Engineer: How does a binder grip a surface that mixes positive and negative charges with exposed hydrophobic side chains? That is the problem on bacterial small ribosomal subunit protein bS16.

The target sequence is: MVKIRLKRMGAKKRPFYRVVVADSRSPRDGRFIEEIGTYDPLAEPAAIQINTERALHWLETGAQPSDTARSLLRKAGVMREFHERRAGRNSQ

The starting nanobody, numbered sequentially rather than by an antibody scheme, is: QVQLVESGGGLVQAEGSLRLSCLVSGDTSGAAYIGWYRQAPGKQREFVARIFWDGSIEYADSVRGRFTISKDNSKKTLYLQMGSLQPEDTAVYYCRLKFIDSYWGQGTQVTVSS

Predicted starting complex, target first:
Amino acid sequence: MVKIRLKRMGAKKRPFYRVVVADSRSPRDGRFIEEIGTYDPLAEPAAIQINTERALHWLETGAQPSDTARSLLRKAGVMREFHERRAGRNSQ
Amino acid sequence: QVQLVESGGGLVQAEGSLRLSCLVSGDTSGAAYIGWYRQAPGKQREFVARIFWDGSIEYADSVRGRFTISKDNSKKTLYLQMGSLQPEDTAVYYCRLKFIDSYWGQGTQVTVSS
Repeated sequence: MVKIRLKRMGAKKRPFYRVVVADSRSPRDGRFIEEIGTYDPLAEPAAIQINTERALHWLETGAQPSDTARSLLRKAGVMREFHERRAGRNSQ
Repeated sequence: QVQLVESGGGLVQAEGSLRLSCLVSGDTSGAAYIGWYRQAPGKQREFVARIFWDGSIEYADSVRGRFTISKDNSKKTLYLQMGSLQPEDTAVYYCRLKFIDSYWGQGTQVTVSS
């Protein structure tokens, strides 16, 4: 199973996250398939950057976002676009 | 969803001590920090203390040396140990989780009598 999750980075008092796609069987210390975005939780408001095209690709192939990743994707408009594409495809 | 519930407020004499608790529920993965803010009557809410997810701690200058922030991950509880309390510390104390959005508790009243 492929997951979309956060990978923690940043310096002391400067948390910063990469939004990554990884195989669920991969070790936690481990490798990921692709970075699709970033998340700076210290910004006011929090700064979220998502490569929408890549995120949509992975969602359409069945990747499962963690709760936090899903919230980031929703905030970035990706979840709405994903659901709209699936609804349009099913209306044929 | 994340929920924050503060407790431990009350009335205390100047130079006294008090310990506040903030019970945290929900998934906090990806949060930047958790901390305490306070709001005195007629004033803006102000920062008191916070713990970053790397374990680093930060205090407002007005409380440094008198207050100690800590957390117990097994109890999912954030603490604020307040010592050498002064009437100027009188406020509603709020727990804050800085996340995609900020989550706030309902607050707990601390009143320091002279």

Analyst: The site offers basic R8, K12, K13 and K75, acidic E44 and D67, and hydrophobic Y39, P41, L42 and L72. Every structure and outcome here is a prediction, not a measurement.

Engineer: The first step changes the binder's G to D at position 30 and K to G at 98. G30's backbone hydrogen-bonds to target Y39, while K98 bonds to the backbone of target P41 and A43 and rests against E44. How does the interaction change?

Analyst: It is predicted to diminish, and no reliable pose emerges. Losing the lysine's bonds or crowding position 30 could each be responsible.

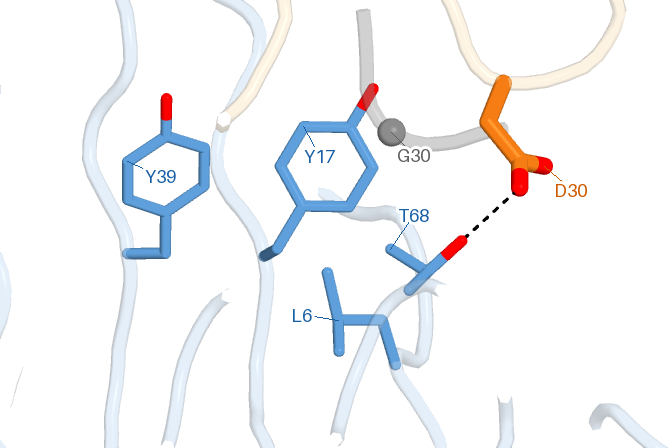
G30D near target L6, Y17, Y39 and T68, with old side chains gray, new ones orange and target residues blue. Only one of the repeated predictions is pictured each time, with dashes for its possible hydrogen bonds; some don't hold up in repeat predictions, and the text doesn't count them.

Engineer: Take Y to N at position 33 and I to Q at 57. Y33 lies against target L42, and I57 grazes K13. What do you predict?

Analyst: Probably weaker engagement, with the placement uncertain. Asparagine may cover leucine poorly, though the mutations aren't separated here.

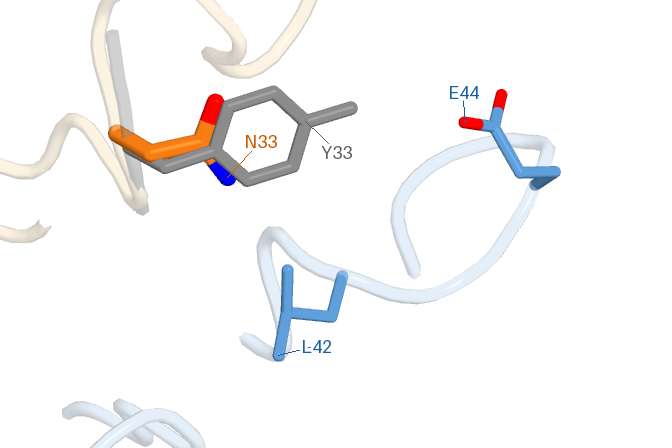
Y33N with target L42 and E44.

Engineer: Do T to I at position 28 and A to M at 31 compromise binding? T28 has no lasting contact, and A31 brushes target Y17.

Analyst: No, they are a predicted improvement and enter the working design. I28 still has no lasting contact, and M31 only skims target P15, Y17 and P41. Binder A32 gains contact with P15, while binder W53 meets G10 and bonds to A11's backbone. The loops may settle better, but neither mutation can be credited alone.

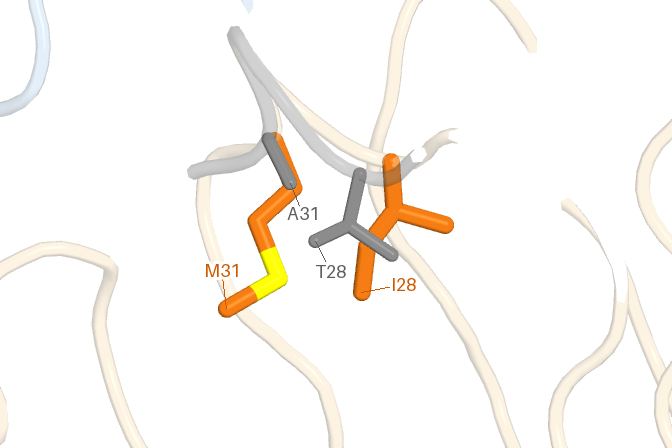
A31M and T28I, with no target residue near enough to draw.

Engineer: What happens with I to Q at position 57 and S to R at 102? They lightly touch target K13 and E44, respectively.

Analyst: Predicted binding goes up, and both carry forward. Q57 still only grazes K13, but R102 and binder K98 now form salt bridges with E44, while binder I100 loses contact with S71. More positive charge around that glutamate plausibly helps.

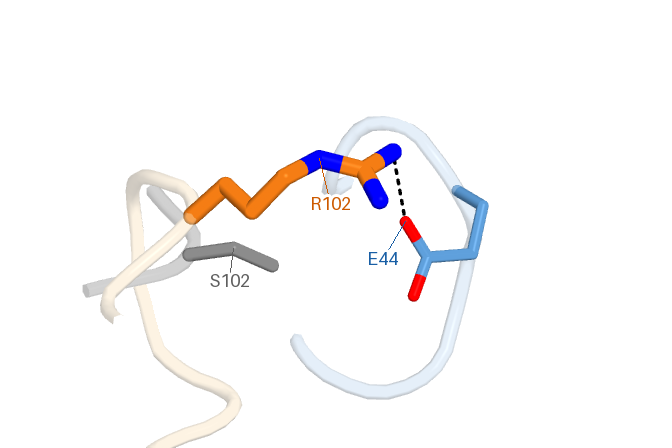
S102R with target E44.

Engineer: How does Y to S at position 33, alone, alter the interaction? The tyrosine covers target L42.

Analyst: The modelled interaction is greatly diminished, with no dependable pose. This isolates Y33, suggesting that its ring supplies hydrophobic contact that little serine cannot.

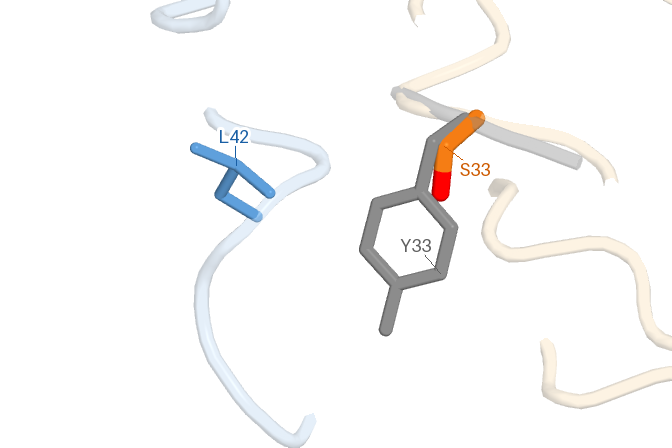
Y33S with target L42.

Engineer: Predict the consequence of G to D at position 30 with Y to V at 33, which contact target Y39 and L42.

Analyst: Probably much weaker engagement, and the pose is unresolved. Valine is hydrophobic but may lack the reach, and aspartate may not fit where glycine sits.

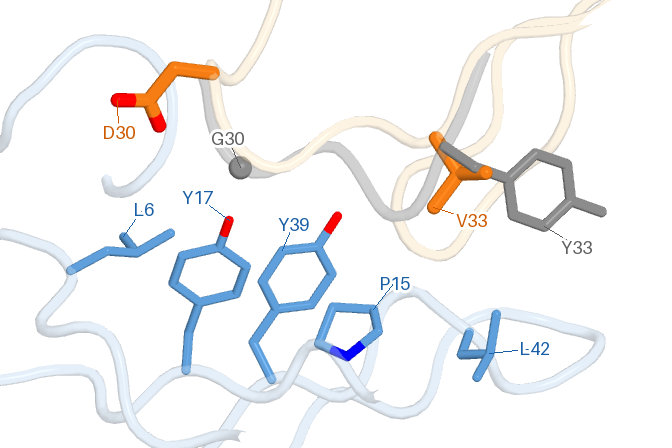
G30D and Y33V overlaid on the earlier pose, with target Y17, Y39 and L42.

Engineer: Do F to V at position 99 and I to V at 100 compromise binding? F99 rests on target T68. I100 nestles against Y39, L72 and K75, with a backbone hydrogen bond to Y39.

Analyst: Yes, severely, in the prediction. V100 keeps those contacts, but V99 leaves T68 and only skims Y39 and P41. Losing the ring is the likelier cause, though both side chains shrink.

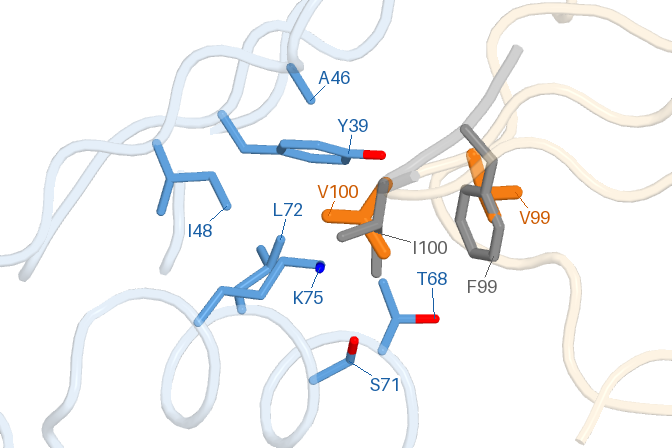
F99V and I100V with target Y39, T68, L72 and K75.

Engineer: What happens with F to Q at position 52 and K to F at 98? F52 leans on target K13. K98 bonds to the P41 and A43 backbone, touches L42 and pairs with E44.

Analyst: Predicted binding falls sharply, leaving no trustworthy pose. Phenylalanine cannot replace lysine's hydrogen bonds or charge, and glutamine may cover K13's hydrocarbon stem less well.

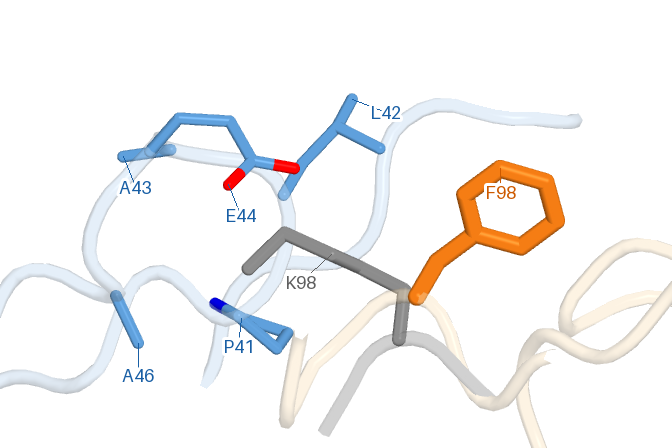
K98F overlaid on the earlier pose, with target P41, L42, A43 and E44.

Engineer: Now revert Q to I at position 57, where glutamine just reaches target K13. How does the interaction respond?

Analyst: It is predicted to be essentially unaltered, so Q57 stays. Isoleucine touches K13 just as lightly, which points to R102 as the source of their earlier joint gain.

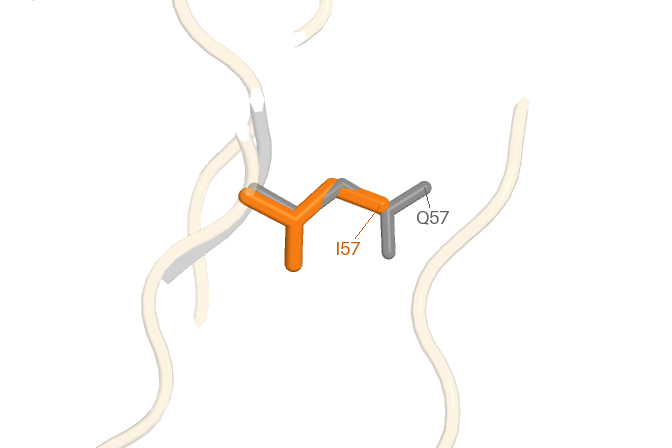
Q57I, with no target residue near enough to draw.

Engineer: What do you expect from G to R at position 30 and D to A at 101? G30 bonds to target Y39, and D101 forms a salt bridge with K75.

Analyst: Probably far weaker engagement, without a settled pose. Alanine cannot pair with K75, and arginine may crowd the backbone's approach to Y39.

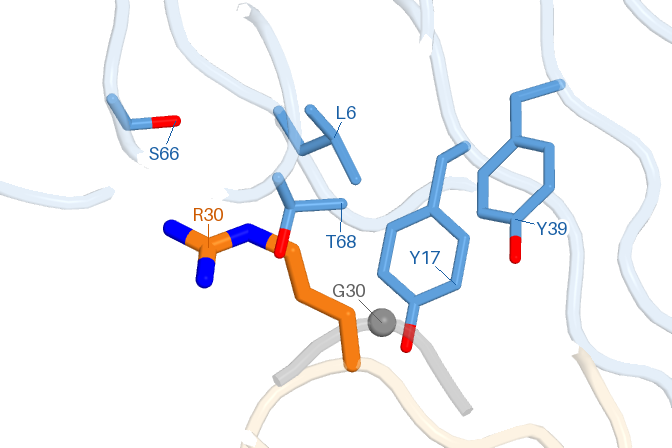
G30R overlaid on the earlier pose, with target L6, Y17, Y39 and T68.

Engineer: Is binding compromised by F to D at position 52 and S to T at 56? Both lie against target K13, and S56 also meets K12.

Analyst: Yes, the predicted loss is large and the placement unclear. An acid near lysines sounds attractive, but the ring's packing may matter more. Threonine's extra methyl could also interfere.

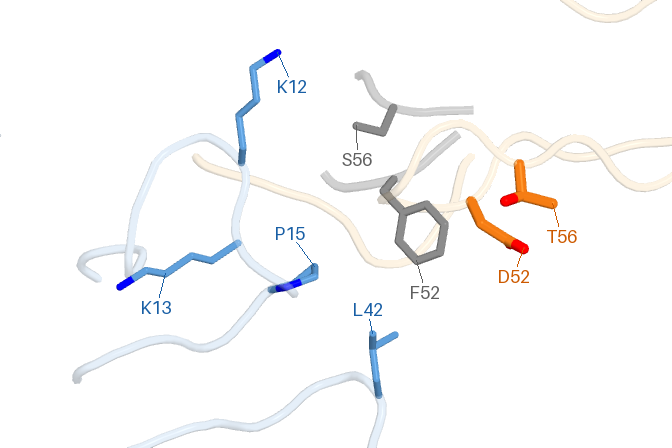
F52D and S56T with target K12, K13, P15 and L42.

Engineer: What happens with S to E at position 56 and E to Q at 58? S56 touches target K12 and K13, and E58 forms a salt bridge with K13.

Analyst: Binding likely drops steeply. Neither new residue holds a contact, and binder F52 loses K13. Binder W53 trades G10 and A11 for K13, while I100 regains S71. Moving the charge appears to disturb how this loop sits.

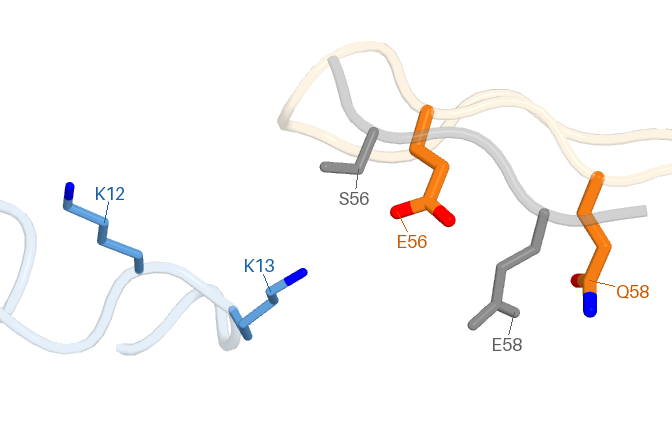
S56E and E58Q with target K12 and K13.

Engineer: How do G to R at position 30 and Y to D at 33 alter the interaction? The originals meet target Y39 and L42.

Analyst: It is greatly diminished in the prediction, with no credible pose. Aspartate presumably suits leucine poorly. Position 30 changes only alongside other mutations, so its share remains uncertain.

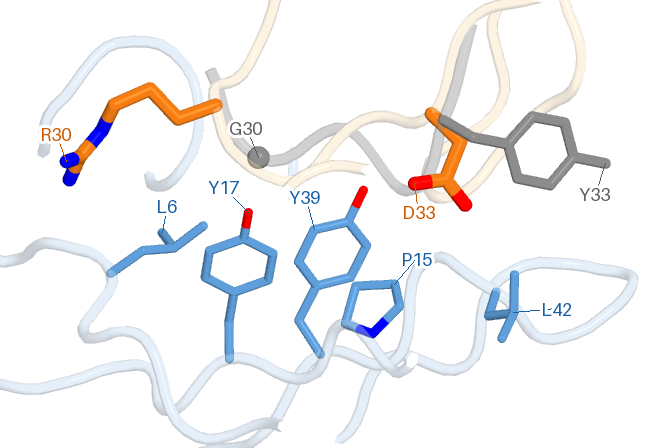
G30R and Y33D overlaid on the earlier pose, with target Y17, Y39 and L42.

Engineer: Predict the effect of D to E at position 101, the partner of target K75.

Analyst: Probably no real change in engagement, so D101 remains. Glutamate keeps the salt bridge, and the flexible lysine apparently accommodates either length.

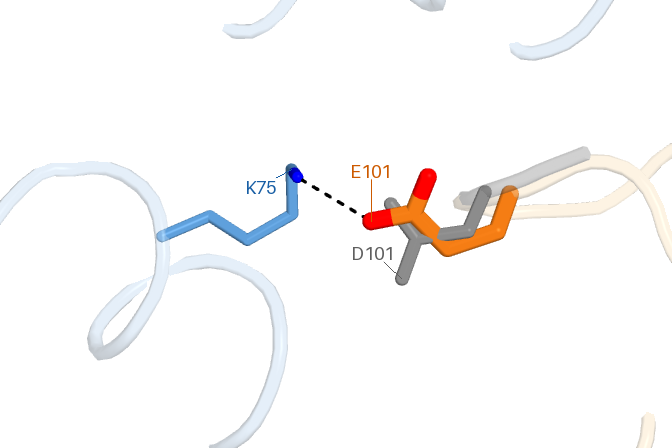
D101E with target K75.

Engineer: Do Y to W at position 33 and D to N at 54 compromise binding? They rest against target L42 and K12, respectively.

Analyst: Yes, the predicted drop is large, and the pose is undetermined. Tryptophan may be too bulky, or removing an acid beside a basic loop may be costly.

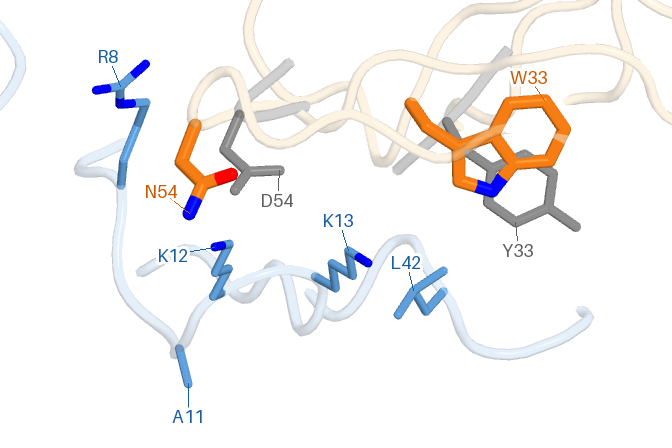
Y33W and D54N with target R8, K12, K13 and L42.

Engineer: What happens with W to D at position 53? The tryptophan spreads over target R8, G10, R14, P15, F16 and Y17, and bonds to A11's backbone.

Analyst: Binding likely goes up, and D53 joins the working design. It touches R8 and P15, forms a salt bridge with R8 and hydrogen-bonds to Y17. Binder D54 gives up K12 and also pairs with R8, while Q57 gains a backbone hydrogen bond with K13. Matching the arginine's charge seems to outweigh broad aromatic coverage.

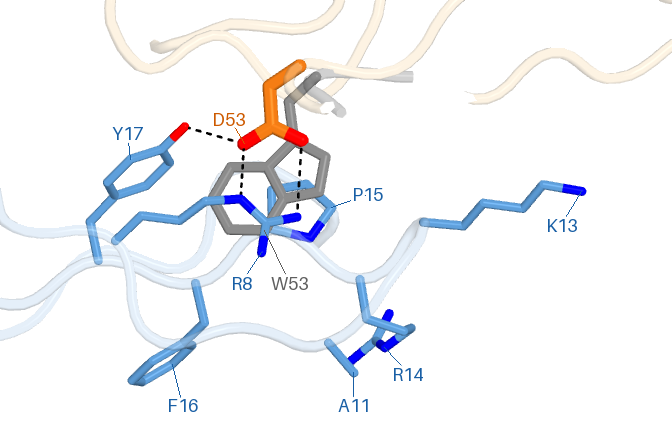
W53D with target R8, K13, P15 and Y17.

Engineer: Which design is best overall?

Analyst: That one, carrying I28, M31, D53, Q57 and R102. It is predicted to bind far better than the start, with a confidently modelled interface.

Its sequence is: QVQLVESGGGLVQAEGSLRLSCLVSGDISGMAYIGWYRQAPGKQREFVARIFDDGSQEYADSVRGRFTISKDNSKKTLYLQMGSLQPEDTAVYYCRLKFIDRYWGQGTQVTVSS

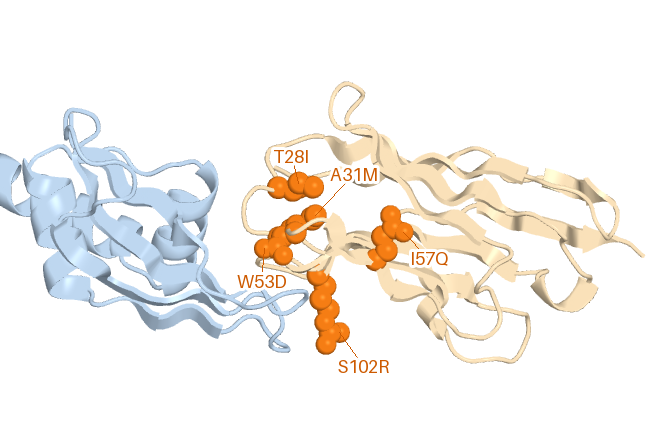
The final complex, target pale blue and binder pale orange, with side chains changed from the start as orange spheres.

Engineer: So what does this target want?

Analyst: The predictions favor precisely placed opposite charges: binder acids at 53 and 54 for target R8, either acid at 101 for K75, and basic residues at 96, 98 and 102 around E44. They favor binder Y33 against target L42 and, less certainly, F52 and S56 at K13, F99 at T68, and I100 against Y39 and L72. Position 57 tolerates glutamine or isoleucine.

They argue against shrinking Y33. On evidence from paired mutations, they also discourage charged side chains in place of G30, replacing K98, stripping the rings at 52 and 99, or shifting the acid from 58 to 56.